# Designing a Nanobody Against a Helical Patch on a Bacterial Monooxygenase

The target is a bacterial antibiotic biosynthesis monooxygenase, and the binder is a nanobody.

Target sequence: MTFWSMLTTKVDADAAASTIDVFVKRRCIEESAETIPGFRHGQLLQSTEDPGVLCVLCSWDDKASYQQWLDSPLRAAQFPDLQGINASDLVTGMFETVHDVAKP

Starting nanobody: QVQLQESGGGLVQAGGSLRLSCAASGTIDRVRTMGWYRQAPGKEREFVAAISLVGEAKYADSVKGRFTISRDNAKNTVYLQMNSLKPEDTAVYYCAVDLEPSRGEAFFFYWGQGTQVTVSS

Residues are numbered sequentially along each chain. Structures and outcomes alike are computed, not measured: each verdict on binding is a prediction that rests on how a modeled interface scores.

The site is mostly helical, running from the target's Q67 to Q83, with strand residues L90 and T92 alongside. Much of it is greasy (L70, P73, L74, A76, A77, F79, P80), with two charges, D71 and R75, in its midst. In the starting model, the binder's D98 forms a salt bridge with target R75, its Y37 side chain hydrogen-bonds to the backbone of A76, and its F107 and F109 cover L70, T92 and F79. Each round below tests swaps on the best design so far, called the baseline.

## CDR1 over the D71–A76 stretch

Problem: Round 1 makes one swap in CDR1, T33->I. Does a greasier side chain suit this spot?

Solution: T33->I is predicted to boost binding, and it joins the baseline. The old threonine only grazes target residues L70, D71, S72 and A76, while isoleucine rests firmly against D71, S72 and A76. The likely reason is that isoleucine is larger and less polar, so it buries more surface.

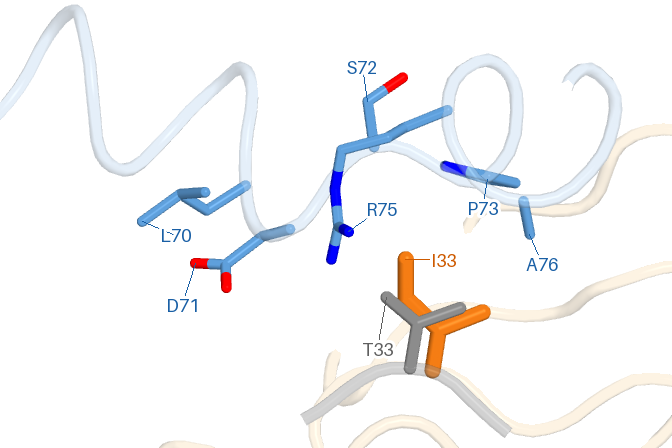
T33->I, with the old side chain in gray, the new one in orange and target residues L70, D71, S72, P73, R75 and A76 in blue. Throughout, dashed lines are the polar contacts of just the one model drawn; the text goes by what most predictions agree on, which may be fewer bonds.

## CDR2 and CDR3 around P73 and F79

Problem: Round 2 combines S52->R, E56->L and K58->S in CDR2 with F109->L in CDR3. Can the two loops absorb all four?

Solution: Together they are predicted to diminish binding severely, and the baseline stands. Before the swaps, E56 and K58 lie against target P73, K58 also reaches L74, and F109 covers F79. Afterward the model settles on no reliable placement, so there are no new contacts to read, and the culprit cannot be singled out.

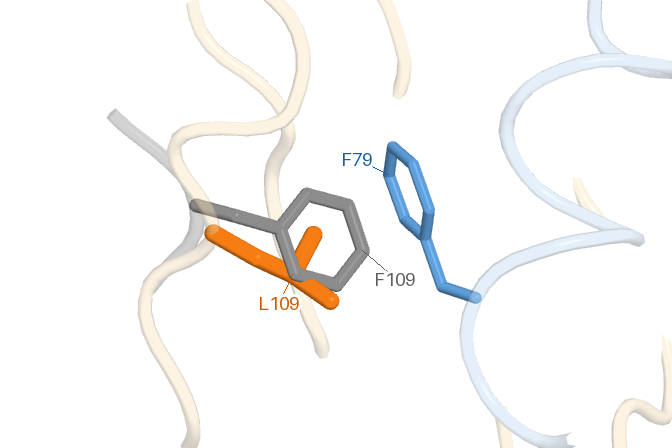
F109->L laid onto the earlier design's pose, beside target residue F79.

Problem: Round 3 pairs L53->R in CDR2 with E105->Q and F109->I in CDR3. What does this mix of charge, polarity and shape do?

Solution: The trio is predicted to boost binding and is carried forward. L53 has no steady partner, whereas R53 forms a salt bridge with target D71, a natural match of opposite charges. I109 keeps the contact with F79 and adds L82, while Q105 grazes T92 much as E105 did. Which swap matters most is unresolved.

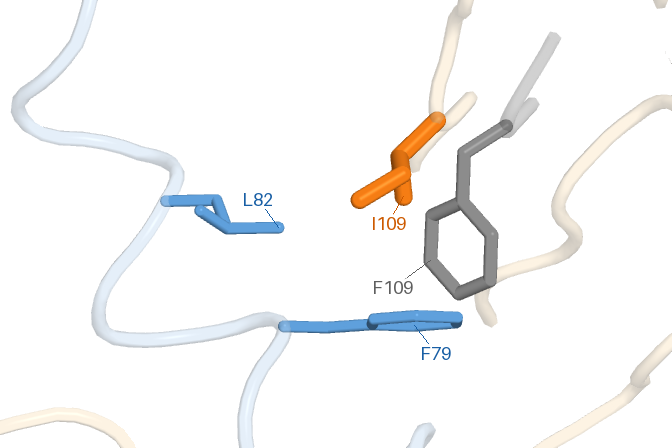
F109->I beside target residues F79 and L82.

## CDR1 and CDR2 around D71 and P73

Problem: Round 4 changes R32->A and I33->S in CDR1, plus S52->R in CDR2. Does the site accept smaller CDR1 side chains beside a larger CDR2 one?

Solution: The set is predicted to diminish binding severely, so it is dropped. In the baseline, R32 lies on target L70 and I33 on D71 and S72, while S52 only brushes D71 and P73. The variant has no dependable pose. Trimming two CDR1 contacts may contribute, but the bundle hides each swap's share.

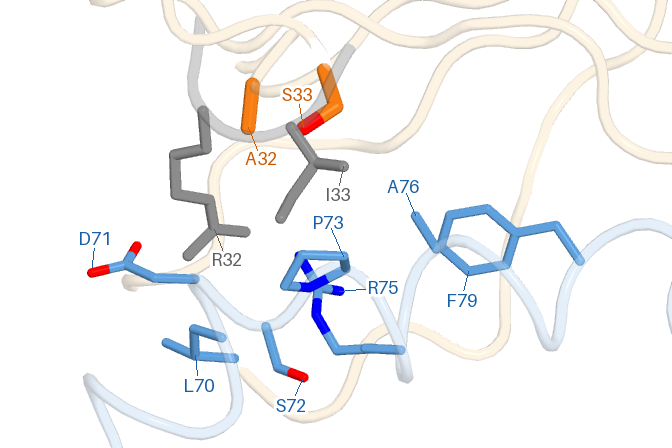
R32->A and I33->S near target residues L70, D71, S72, P73, R75, A76 and F79.

Problem: Round 5 stays in CDR2 with S52->R, A57->W and K58->R. Is there room for three bigger side chains?

Solution: This one, too, is predicted to diminish binding by a wide margin, and the baseline is unchanged. A57 and S52 make only light contact with P73, and K58 covers P73 and L74. With the new side chains the modeled interface is no longer trustworthy. Added bulk is a plausible cause, though not a proven one.

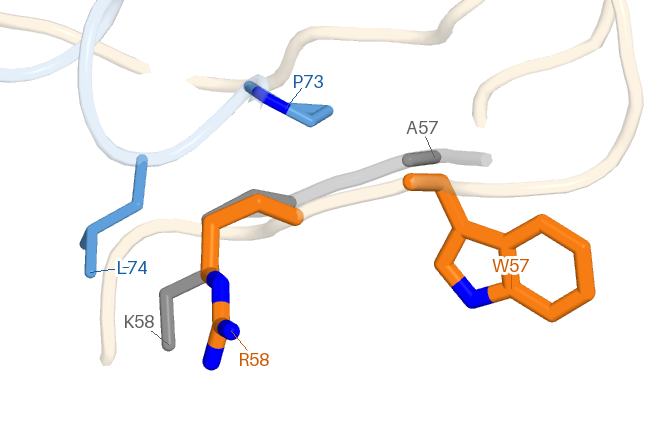
A57->W and K58->R near target residues P73 and L74.

Problem: Round 6 brings A50->L and I51->M in CDR2 together with P101->E in CDR3. Does a larger residue at 50 find more to hold?

Solution: Binding is predicted to diminish greatly, and the swaps are set aside. L50 does gain contact, spreading from P73 to A76 and A77. Meanwhile Y37 lets go of A76 and F79, F47 loses A76, and the light touches of I51 on P73 and P101 on T92 vanish. Perhaps the larger leucine crowds its framework neighbors.

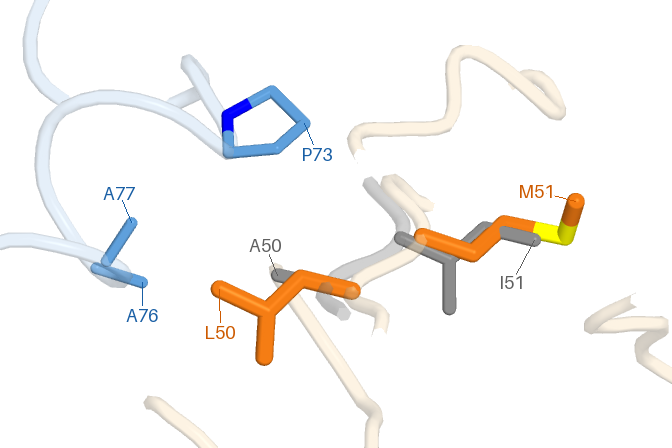
A50->L and I51->M near target residues P73, A76 and A77.

## From P73 across to L90 and T92

Problem: Round 7 tries A50->G and A57->N in CDR2 with F107->E in CDR3. How do a smaller, a more polar and a charged residue fare?

Solution: The combination is predicted to diminish binding, less drastically than the previous one, and is not kept. F107 sits on target L90 and T92, but E107 merely skims A87. G50 also has a weaker hold on P73 than A50. An acid is poorly suited to replace an aromatic ring on a greasy surface, which may explain part of the loss.

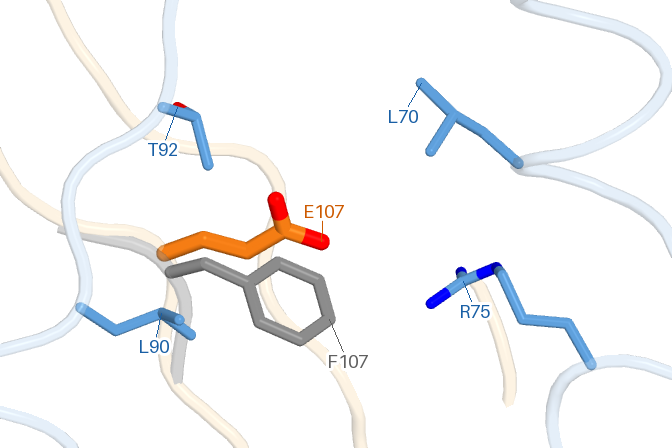
F107->E near target residues L70, R75, L90 and T92.

Problem: Round 8 makes S52->N and A57->T in CDR2, and S102->E and A106->E in CDR3. Do more polar loops help?

Solution: As a group they are predicted to boost binding, and all four enter the baseline. The N52 side chain hydrogen-bonds to the backbone of target D71, where S52 made only slight contact. E106 now lies against D89 despite their matching negative charges, T57 still just touches P73, and E102 meets nothing. The new hydrogen bond is the most plausible source of the gain, though no swap is tested alone.

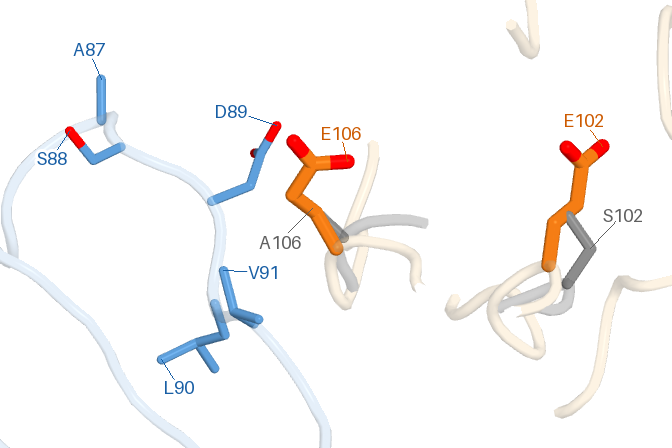
S102->E and A106->E near target residues A87, S88, D89, L90 and V91.

## D71 and F79 from three loops

Problem: Round 9 swaps I33->F in CDR1, R53->Y in CDR2 and I109->S in CDR3. Do two aromatics and a small polar residue make a good trade?

Solution: The trade is predicted to diminish binding severely, and the baseline holds. On paper there are gains: F33 reaches target R75, A76 and F79, and Y53 hydrogen-bonds to D71. But S109 barely meets F79, which I109 had covered, and both Y37 and D98 lose F79 too. Serine is probably too small and polar to cover that ring.

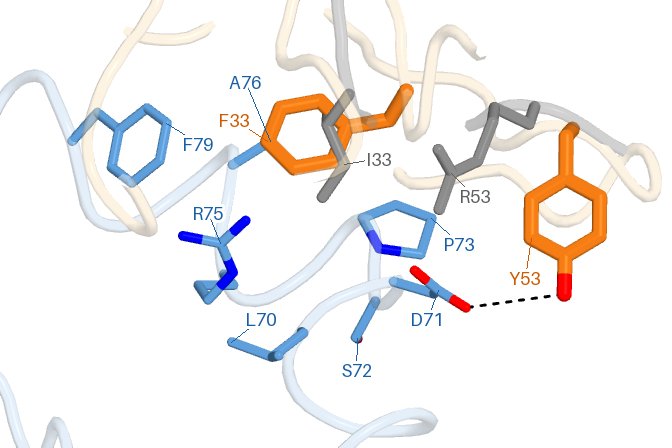
I33->F and R53->Y near target residues L70, D71, S72, P73, R75, A76 and F79.

Problem: Round 10 introduces I33->D in CDR1 with Q105->E and F107->K in CDR3. Can charges serve at these three positions?

Solution: They are predicted to diminish binding by a large margin, and none is kept. I33 rests on target D71, Q105 skims L90, and F107 covers L90 and T92 while pairing backbone to backbone with L90. No credible pose emerges for the variant. Placing an acid near D71 and a lysine on a greasy patch both look unfavorable.

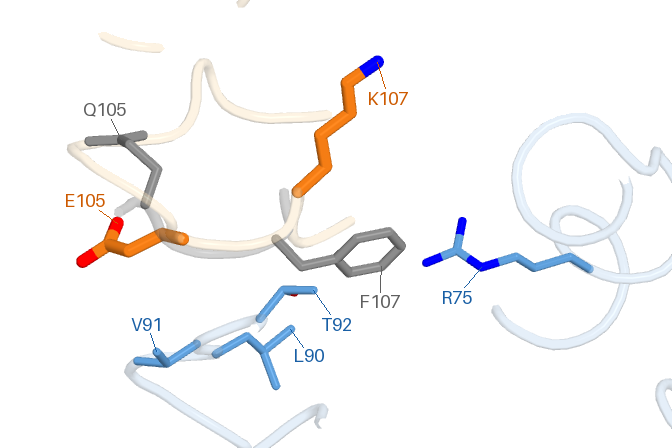
Q105->E and F107->K near target residues R75, L90, V91 and T92.

## The outer face of CDR3, and its neighbors

Problem: Round 11 makes a single CDR3 swap, F108->K. Does trading an aromatic for a positive charge matter here?

Solution: F108->K is predicted to leave binding about where it was, so the baseline stays. Neither F108 nor K108 has a steady contact with the target, which fits the flat result.

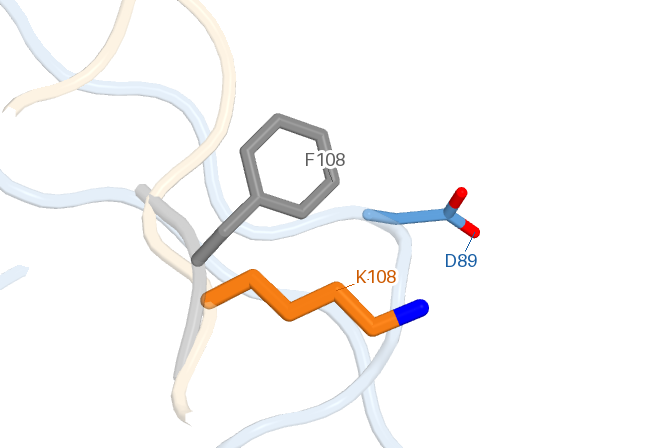
F108->K near target residue D89.

Problem: Round 12 joins I33->S in CDR1 to F108->W and I109->L in CDR3. What happens when all three change?

Solution: Binding is predicted to diminish sharply, and the swaps are discarded. S33 only skims D71, S72, P73 and A76, a weaker hold than I33 has on D71. L109 still covers F79, but Y37 and W111 lose it, and W108 touches nothing. The smaller, polar serine is a likely contributor, not an isolated cause.

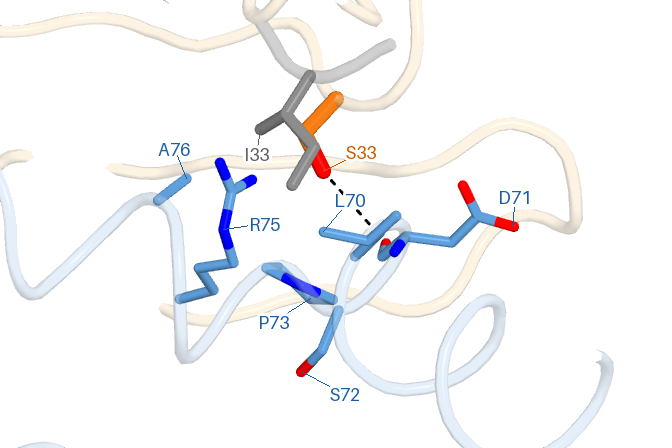
I33->S near target residues L70, D71, S72, P73, R75 and A76.

Problem: Round 13 returns to one position with F108->I. Does a smaller greasy residue change anything?

Solution: F108->I is predicted to make next to no difference to binding, and the baseline is retained. Like phenylalanine, isoleucine finds no steady partner on the target, so there is little for the swap to alter.

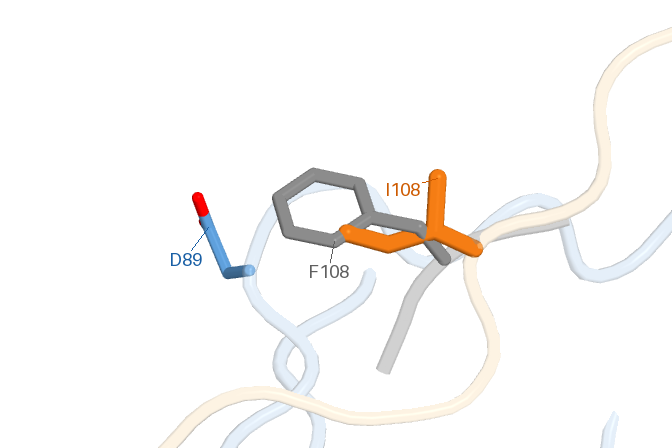
F108->I near target residue D89.

Problem: Round 14 combines I33->E in CDR1 with P101->A, E106->L and F107->Y in CDR3. Can the interface take all four?

Solution: The four are predicted to diminish binding severely, and the baseline survives. They replace I33 on target D71, E106 on D89, F107 on L90 and T92, and P101's light touch on T92. The model offers no firm pose in return. An acid at 33 would sit near the like-charged D71, one possible reason among several.

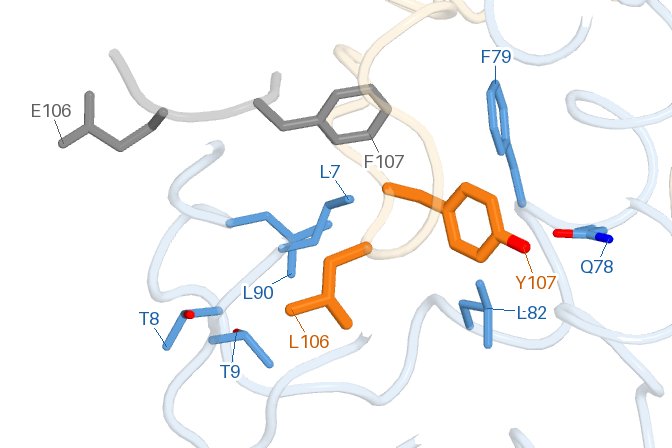
E106->L and F107->Y laid onto the earlier design's pose, near target residues L7, T8, T9, Q78, F79, L82 and L90.

Problem: Round 15 sets A50->E in CDR2 beside P101->L and F108->M in CDR3. How does an acid do at position 50?

Solution: The set is predicted to diminish binding heavily, and it goes no further. A50 nestles against target P73, and P101 lightly meets T92; the variant yields no pose worth interpreting. A charged, larger residue in place of alanine is a reasonable suspect, but its effect is not separated from the others.

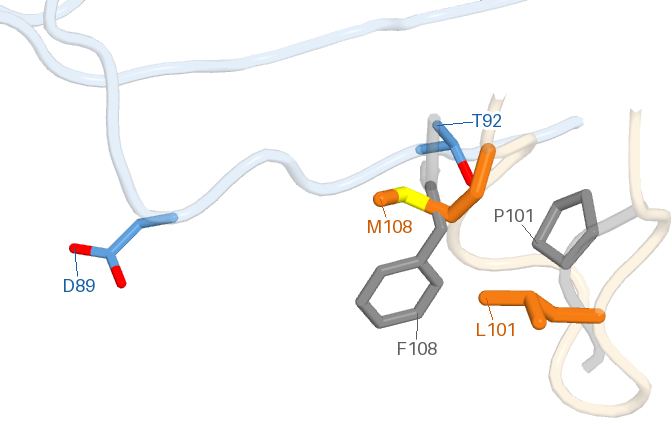
P101->L and F108->M near target residues D89 and T92.

## CDR2 on P73 and L74, with CDR1 and CDR3

Problem: Round 16 swaps V31->I in CDR1, K58->L in CDR2 and E106->A in CDR3. Does a greasier set of side chains suit the site?

Solution: The trio is predicted to boost binding and becomes the new baseline. K58 rests on target P73, and L58 covers both P73 and L74, a sensible match of greasy surfaces. A106 gives up the contact with D89, removing a like-charge pairing, and I31 touches nothing. Elsewhere I33 regains A76 and F107 gains F79. The credit remains shared.

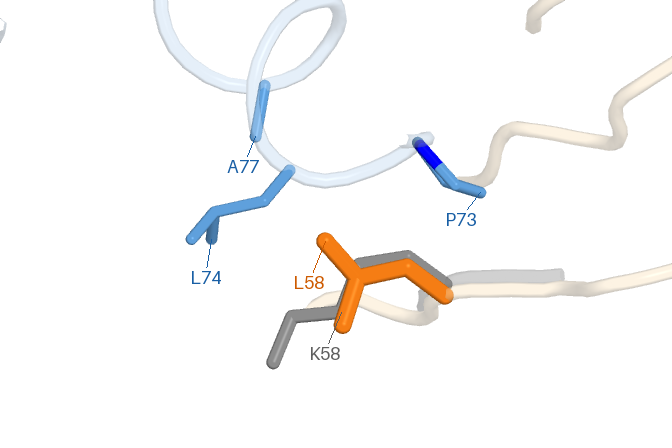
K58->L near target residues P73, L74 and A77.

## The finished interface

The round 16 design is the overall best, with predicted binding far better than the start.

Final nanobody: QVQLQESGGGLVQAGGSLRLSCAASGTIDRIRIMGWYRQAPGKEREFVAAINRVGETLYADSVKGRFTISRDNAKNTVYLQMNSLKPEDTAVYYCAVDLEPERGQAFFIYWGQGTQVTVSS

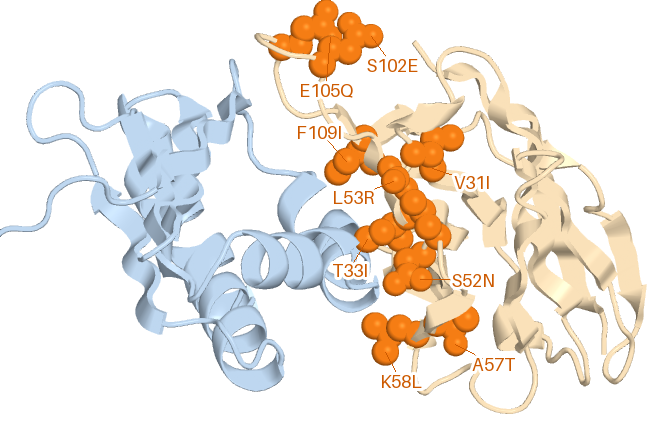
The whole final complex, with the target in pale blue, the binder in pale orange and side chains that differ from the start as orange spheres.

## What this target wants from a binder

The predictions favor a greasy surface with a few well-placed polar contacts. At position 33, isoleucine has the clearest support, since T33->I was tested alone. Serine, phenylalanine and acids there appear only in losing combinations. Position 58 favors leucine over P73 and L74, and position 107 favors phenylalanine by L90; glutamate, lysine and tyrosine at 107 all came in losing sets. Position 109 needs a greasy side chain on F79. Isoleucine serves well, serine looks poor, and leucine is unsettled.

Position 50 seems to want small alanine: glycine, leucine and glutamate all accompanied losses. At 52, asparagine's bond to the D71 backbone looks useful, while arginine failed in each combination that held it. Arginine at 53 arrived with a gain, but its salt bridge to D71 weakens to a light touch in later models. D98 keeps its salt bridge with R75, and Y37 its bond to the A76 backbone, so both look worth preserving, though neither was varied.

Position 108 has room for change, as lysine and isoleucine each made little difference alone. Position 106 remains open, because glutamate and alanine each arrived in a winning set. Above all, the predictions advise against putting acids near D71 or charges where F107 meets its greasy patch.